Substitutions in a minibinder against adenylate kinase

The target is adenylate kinase from Candidatus Saccharibacteria.

Target sequence: MKLLFLGGPGTGKSTVGNRLANDLNWPWISSGAILRESKEQWVIERLKTAQLFDDEMVSELVFSRLSGIENAIIDGYPRTLRQAEIIVDRGLKIDYIVELVVPFEEIMRRLSLRGRSQDVPEIIEERQADYERSRNEIVAYLVGNGVKLLTVDGVGEVDEVYKRTVSIIRNEINNNLK

Starting binder sequence: GLDEILRILEEHDMFTGRQLHNIMSSLFAMYDDAIENGASDERIRRIEAGQDMVIEHLASLYD

The predicted pose of the binder on its target:
């Protein structure tokens, strides 16, 4: 079973997804972690020519980590429609998208407490708009190809959001075992 | 310049993908120029540190 975690900046997506992976004893496949680890020469040369947003490069790095893995939490991938197309074209079976949803005002509050004040609101707005546009394309494509969407209210303390996430996933898995 | 890029990368926590792309393109150009013109090891290390900082910020977009 593979679960794909979605959420905009400041939603706590990676915190909840990583905790779930640890509790299930499943691999946590994070594109952020993969990018931080990928300092191989072919990656560096590709970044020069492909301008850092090469969907094929990111997909190759992620798929190499998924090789031989049955159960996983996938975090931060896909981030583009092209990456979602690659998922389907390569036959990667995603059972559920788990999306954490937080109102923009709460996102603004959370991220403003973490950053420098002068530039934060406009950058947060641009990053949120980028997420929403990409998320809409990704979800429409994957759901249209048989992936199920689970939405989780991401408002509240981390422990409360985590328990809510686990409850929704358990209920859905139990219904499909019938 | 390099000093300004490093200061910006250290002082700000959040960037857009476009900002990181532009900064990284500048750092790659500086690296190629430094190698071609035989720049000091210190300058090369500072450019590489900037590239590592951009990679960290870029990876944070995927968190």
């Amino acid at each position: 079973m593979k679960l794909l975690f979605l959420g905009g900046p400041g939603t706590g997506k990676s915190t909840v997804g990583n905790r779930l992976a640890n509790d299930l004893n499943w691999p946590w496949i994070s594109s952020g972690a993969i990018l931080r680890e990928s300092k191989e020469q072919w990656v560096i040369e590709r970044l020069k020519t492909a301008q850092l947003f090469d969907d094929e490069m990111v997909s190759e790095l992620v798929f190499s980590r998924l090789s031989g893995i049955e159960n996983a939490i996938i975090d931060g991938y896909p981030r583009t429609l092209r990456q979602a197309e690659i998922i389907v074209d390569r036959g990667l079976k995603i059972d559920y998208i788990v999306e954490l949803v937080v109102p923009f005002e709460e996102i603004m509050r959370r991220l403003s407490l973490r950053g420098r004040s002068q530039d934060v609101p406009e950058i947060i707005e641009e990053r949120q708009a980028d997420y929403e546009r990409s998320r809409n394309e990704i979800v429409a494509y994957l759901v249209g190809n048989g992936v199920k969407l689970l939405t989780v209210d991401g408002v509240g303390e981390v422990d409360e959001v985590y328990k809510r996430t686990v409850s929704i996933i358990r209920n859905e898995i139990n219904n499909n075992l019938k | 310049g390099l000093d300004e890029i490093l200061r910006i990368l250290e002082e700000h926590d959040m960037f857009t993908g476009r900002q990181l792309h532009n900064i990284m393109s500048s750092l790659f150009a500086m690296y190629d120029d430094a190698i071609e013109n035989g720049a000091s090891d210190e300058r090369i290390r500072r450019i590489e540190a900037g590239q590592d900082m951009v990679i960290e910020h870029l990876a944070s977009l995927y968190d």

Every structure here, and every judgment that a substitution strengthens, weakens or preserves binding, is computed rather than measured.

The first step is H21->K, in the binder's second helix, and with it in place the binder is predicted to bind better. Histidine rests against target Q51, whereas lysine reaches both Q51 and L52, so its long, flexible chain may fit this target loop more closely. Binder M24 and S25 also come against Q51, and binder T16 meets target I123. This variant becomes the reference, the best design so far, on which the next substitution is made and against which it is judged.

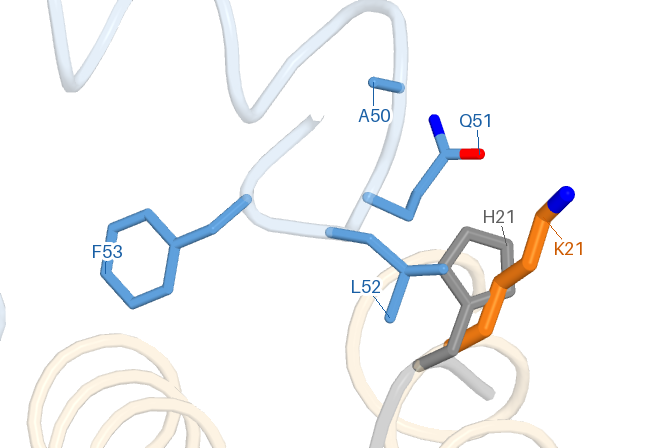
Binder H21->K with the old side chain in gray, the new one in orange, and target A50, Q51, L52 and F53 in blue. Each close-up shows one of several predicted models, with close polar atoms joined by dashes; the text follows the consensus of the predictions, so the two can differ.

Once A59->L is made in the third helix, the binder is expected to hold the target more tightly. Alanine touches target L35 and R36, and leucine keeps both while extending to L47. The larger hydrophobic side chain probably fills space that a methyl group leaves open. Distant contacts shift too: binder D13 gains a salt bridge to target R114, for example, while binder E10 loses a backbone hydrogen bond to target R116. L59 joins the reference.

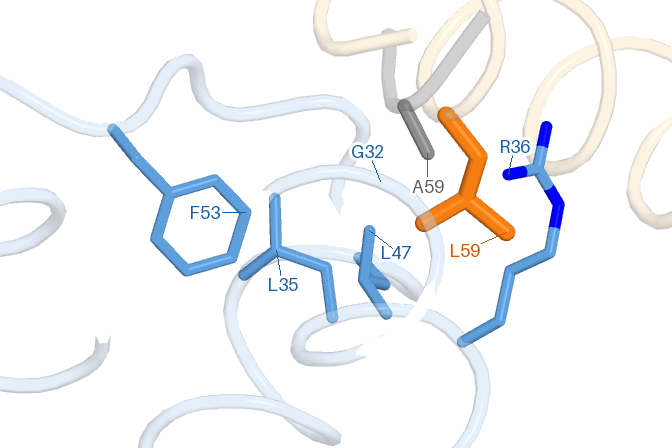
Binder A59->L with target G32, L35, R36, L47 and F53.

Computationally, the binder carrying L20->F in the second helix compares very unfavorably with the reference. Both leucine and phenylalanine only graze target A50, so the contacts do not explain the loss. The bulky ring might disturb the packing of the binder's own helices. L20 stays.

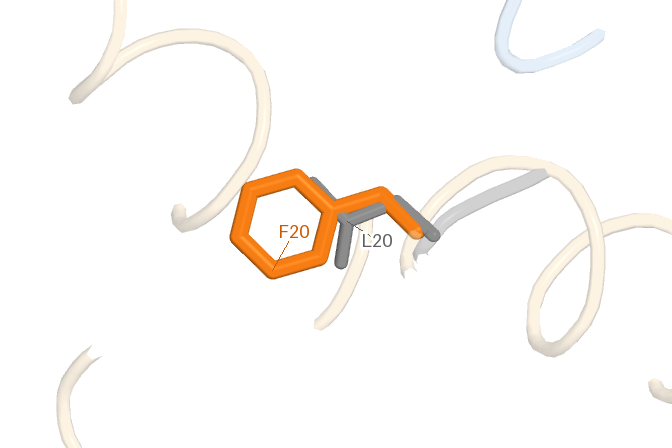
Binder L20->F, with no target residue near enough to be drawn.

The predicted effect of L58->F, in the third helix, is negative. Leucine lies against target L47 and A50; phenylalanine keeps L47 but trades A50 for L52 and F53. Some contacts form elsewhere, while binder F28 parts from target T49 and binder I55 from target K48. The ring may be too large to sit here without displacing its neighbors, even though it touches more of the target. The reference is unchanged.

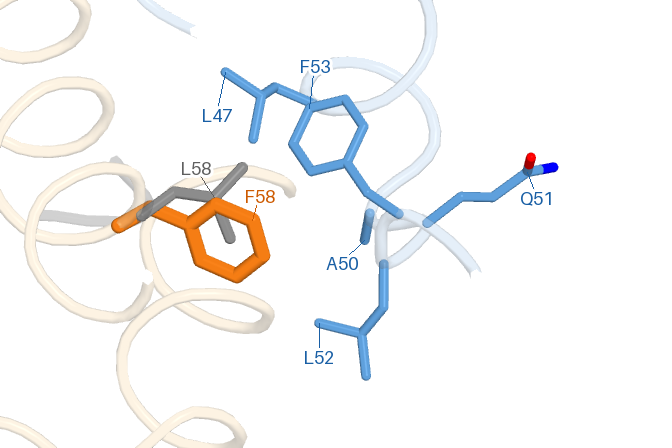
Binder L58->F with target L47, A50, Q51, L52 and F53.

With I55->K in the third helix, the binder is predicted to bind about as well as the reference. Isoleucine contacts target L47 and K48, and lysine retains only L47, presumably through the hydrocarbon part of its side chain. Meanwhile binder F28 picks up target K48 and binder T16 picks up target I123, which may offset the loss. The substitution is not carried into the next step.

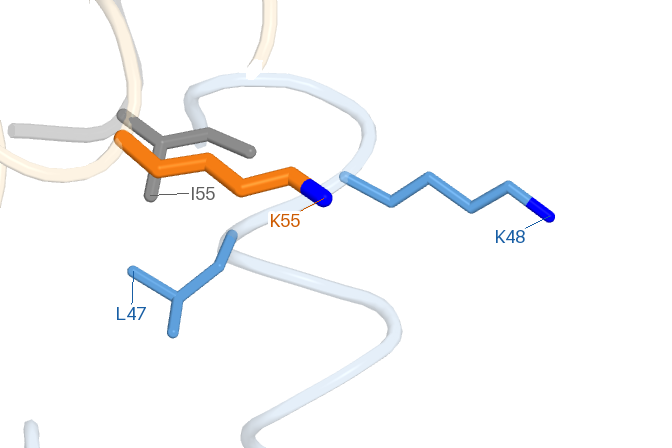
Binder I55->K beside target L47 and K48.

Once D63->W is made at the binder's C terminus, modelled binding is far weaker. The aspartate forms a salt bridge with target R36, and its backbone hydrogen-bonds to target K13 and R79. The tryptophan variant cannot be placed reliably on the target, so its contacts are unknown. A small acid suits these basic surroundings, and a large neutral ring probably sacrifices both charge pairing and fit. D63 is retained.

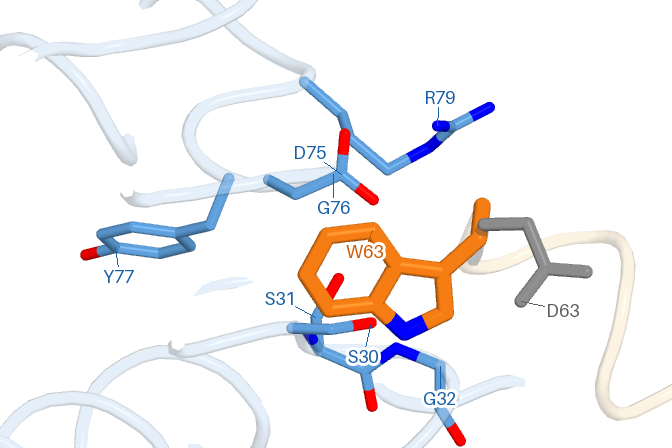
Binder D63->W, laid onto the earlier design's pose, with target S30, S31, G32, D75, G76, Y77 and R79.

In the computation, the binder carrying F28->N in the second helix compares favorably with the reference. Phenylalanine leans on target T49, whereas asparagine hydrogen-bonds to the backbone of target K48. Binder M24 also settles against K48 and T49, although binder I55 loses K48. A compact amide seems a better partner than a ring for this accessible stretch of backbone. N28 is carried forward.

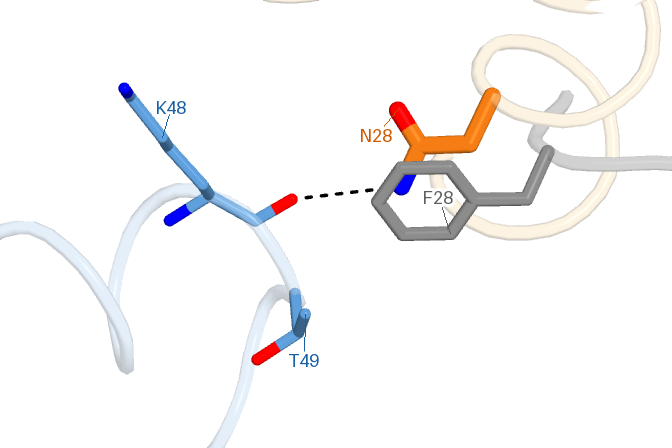
Binder F28->N beside target K48 and T49.

The computed effect of G17->N, in the second helix, is negative. Glycine has no lasting contact with the target, while asparagine touches target L52. That contact evidently does not pay for the change, perhaps because a side chain crowds this spot or because the backbone prefers a shape that glycine adopts more easily. The reference keeps G17.

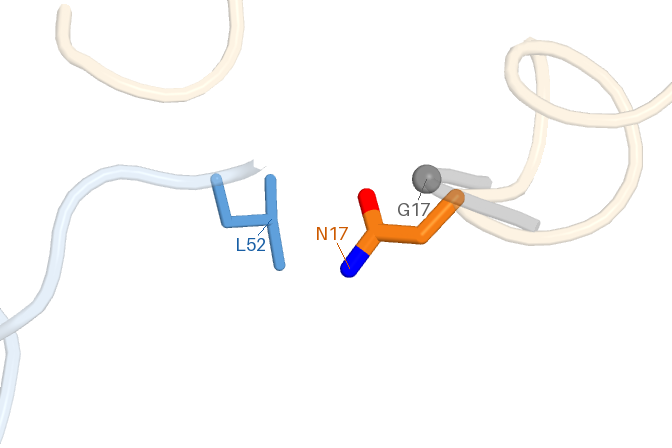
Binder G17->N beside target L52.

With L58->V in place, the binder is predicted to bind better. Leucine contacts target L47 and A50, and in this comparison the shorter valine contacts only A50, so no added contact accounts for the gain. Taken with the poorer result for phenylalanine, this suggests that a smaller hydrophobic side chain lets the third helix sit more comfortably against the target. V58 enters the reference.

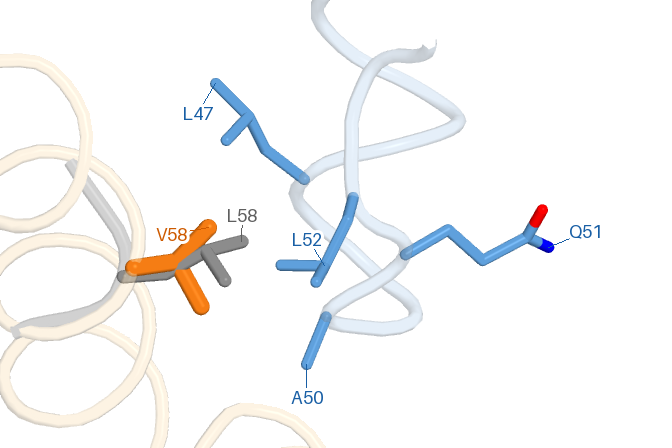
Binder L58->V with target L47, A50, Q51 and L52.

Once G17->A is made, the binder is expected to hold the target more loosely. Glycine only brushes target L52, and alanine presses against it. Binder E11 also gains target Q118, and binder T16 and Q19 gain target I123. Since both asparagine and alanine reach L52 and both fare worse, the likely preference is for no side chain at all. G17 stays.

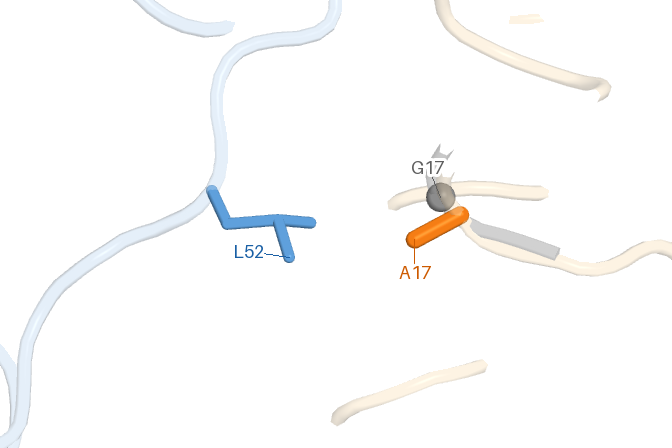
Binder G17->A beside target L52.

Computationally, the binder carrying L59->W falls far below the reference. Leucine nestles among target L35, R36 and L47, but the tryptophan variant yields no trustworthy arrangement of the complex to inspect. With leucine ahead of both alanine and tryptophan, this site appears to have limited room, which a methyl group underfills and an indole ring exceeds. L59 is retained.

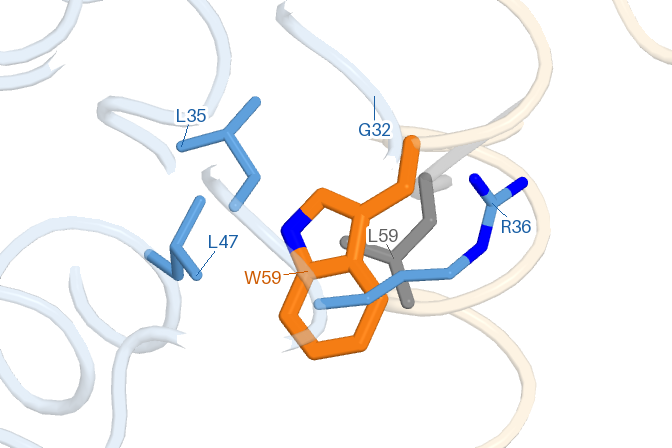
Binder L59->W with target G32, L35, R36 and L47.

The predicted effect of N28->E is negative. Asparagine's hydrogen bond to the backbone of target K48 disappears, glutamate makes only glancing contact with target K48 and T49, and binder M24 loses K48 too. An acid near a lysine can look attractive, but the partner here is the backbone. Asparagine can donate a hydrogen bond to a carbonyl and charged glutamate cannot, which may explain the difference. N28 stays.

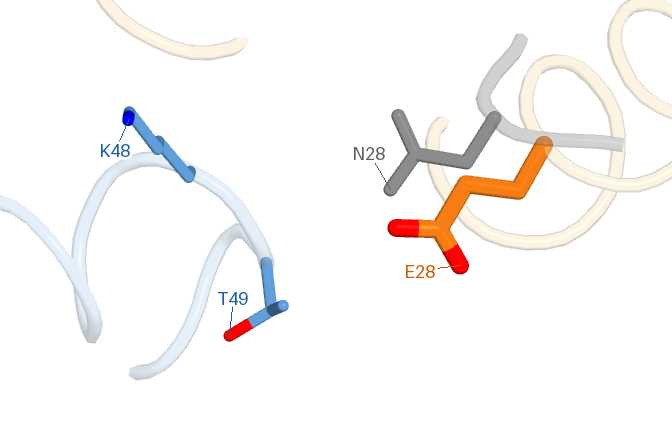
Binder N28->E beside target K48 and T49.

With I55->K made again, now on a reference containing N28 and V58, the binder is predicted to bind better. Both side chains touch target L47, and the contact changes lie elsewhere. Binder T16 gains target I123 and E126, and binder Q19 gains I123, while binder D13 loses its salt bridge to target R116 and binder M14 loses target R127. The same substitution was neutral earlier, when isoleucine still had a contact with target K48 to give up. That difference may matter, though the contacts do not settle the cause. K55 is carried forward.

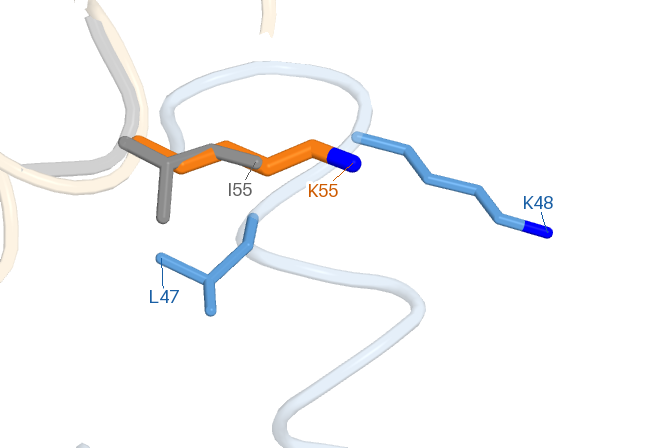
Binder I55->K on the updated reference, beside target L47 and K48.

Once N22->S is made in the second helix, the binder is expected to bind much as before. Neither residue makes a persistent contact with the target, so exchanging one small polar side chain for another probably leaves the interface alone. The reference keeps N22.

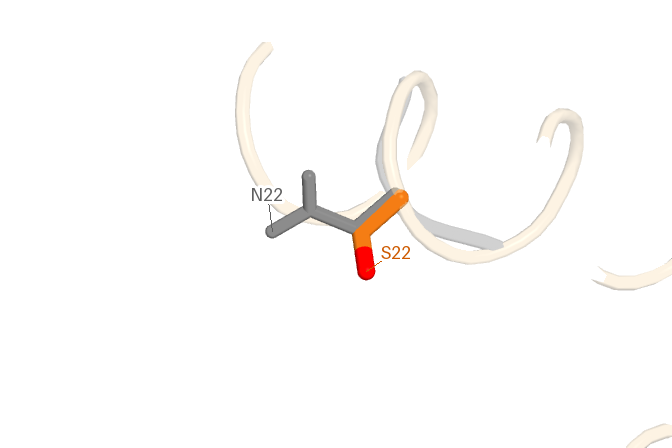
Binder N22->S, with no target residue near enough to be drawn.

In the computation, the binder carrying Q19->H, also in the second helix, is comparable to the reference. Glutamine lies against target I123, while histidine finds no stable partner; elsewhere, binder L59 gains target F53. Either the glutamine contact contributes little or the new one makes up for it. Q19 stays.

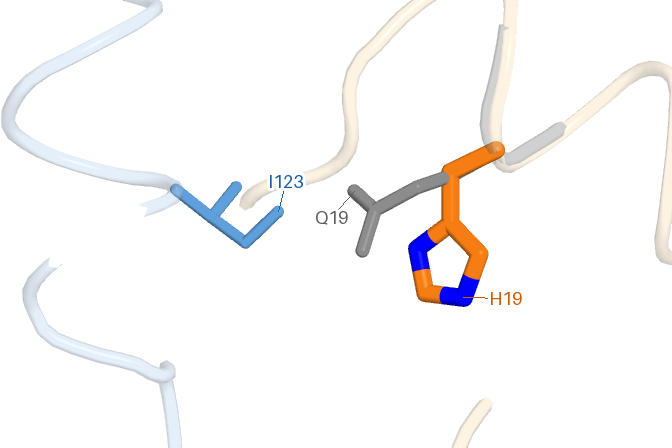
Binder Q19->H beside target I123.

The computed effect of L20->P is strongly negative. Proline, like leucine, scarcely reaches target A50. Binder Y62 gains target V58, but the binder's first loop suffers: H12 loses its hydrogen bond to the backbone of target Q118, and D13 loses its salt bridge to target R114 and its backbone hydrogen bond to target D119. Proline lacks the amide hydrogen that helices rely on, so it may distort the second helix and shift the preceding loop. Together with the phenylalanine result, this suggests a structural role for L20, which is retained.

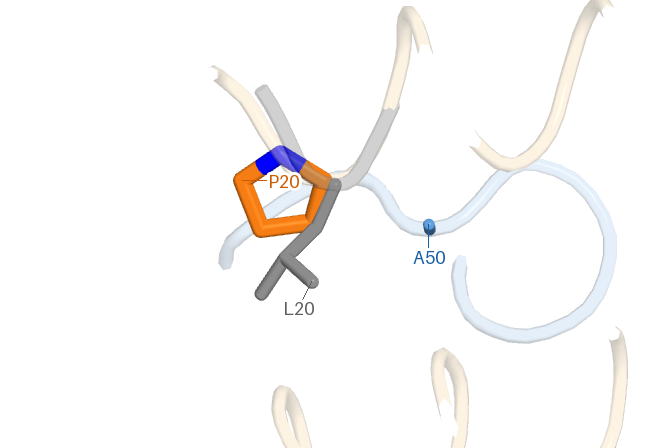
Binder L20->P beside target A50, with the old binder laid onto the new pose.

With E11->S in the first helix, predicted binding is about the same. Both residues make a backbone-to-backbone hydrogen bond with target Q118, and serine also rests against that residue. A bond between main chains needs no particular side chain, which probably explains the tolerance. The reference keeps E11.

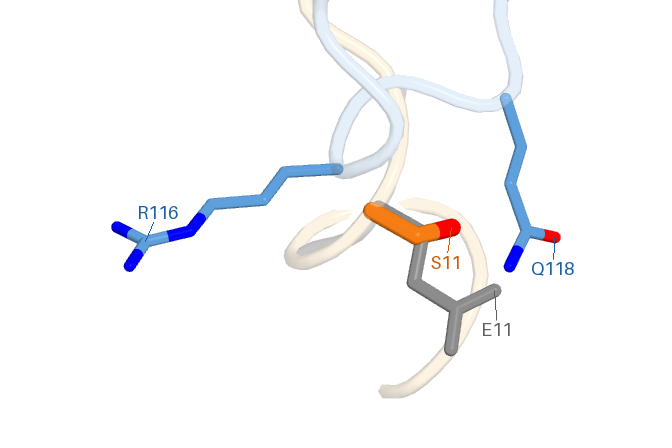
Binder E11->S with target R116 and Q118.

Once E56->D is made in the third helix, the binder is expected to bind about as before. Glutamate forms a salt bridge with target R36, which the shorter aspartate hardly reaches. This bridge seems dispensable, perhaps because binder D63 also pairs with R36 and position 56 remains negatively charged. E56 stays.

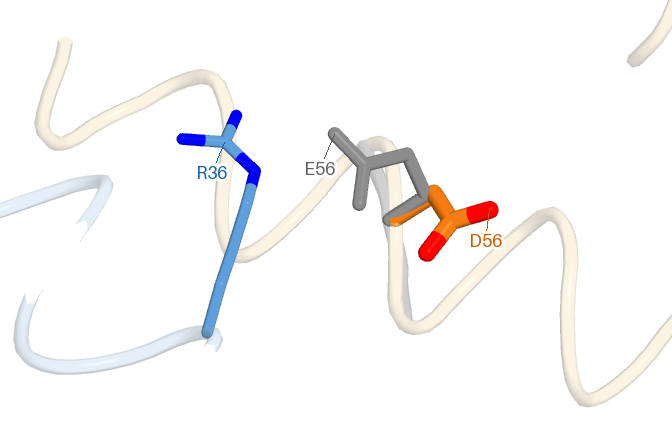
Binder E56->D beside target R36.

The best design overall carries H21->K/F28->N/I55->K/L58->V/A59->L. It is predicted to bind far better than the starting binder, and its interface is modelled with confidence.

Final binder sequence: GLDEILRILEEHDMFTGRQLKNIMSSLNAMYDDAIENGASDERIRRIEAGQDMVKEHVLSLYD

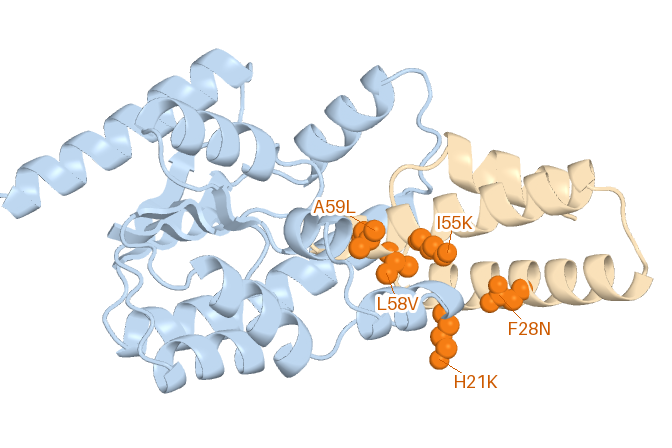
The whole final complex, with the target in pale blue, the binder in pale orange, and the side chains that differ from the start as orange spheres.

Against this target, the predictions favor closely sized hydrophobic side chains on the binder's third helix, followed by an acidic end. Position 59 does best with leucine, against target L35, R36 and L47, and position 58 with valine, which touches target L47 and A50 in the final model. Binder D63 pairs with target R36 and holds target K13 through its backbone. Binder Y62 lies against target L35, F53 and R79, and the backbone of binder L61 bonds to R79, although neither position was varied.

On the second helix, the predictions favor lysine at 21, a small hydrogen-bond donor such as asparagine at 28 for the backbone of target K48, glycine at 17 and leucine at 20. Lysine at binder position 55 is favored in the design that already has N28 and V58. Binder residues 11 to 16 supply another part of the modelled interface, largely untested by substitution: several backbone hydrogen bonds, the acid D13 paired with target R114, and the hydrophobic M14 among target P9, L111 and I124.

Binder positions 11, 19, 22 and 56 tolerate the polar exchanges tried. The predictions argue against aromatic bulk at 20, 58, 59 and 63, proline at 20, glutamate at 28, and even a small side chain at 17, and they give no support to choosing a residue simply because it touches more of the target.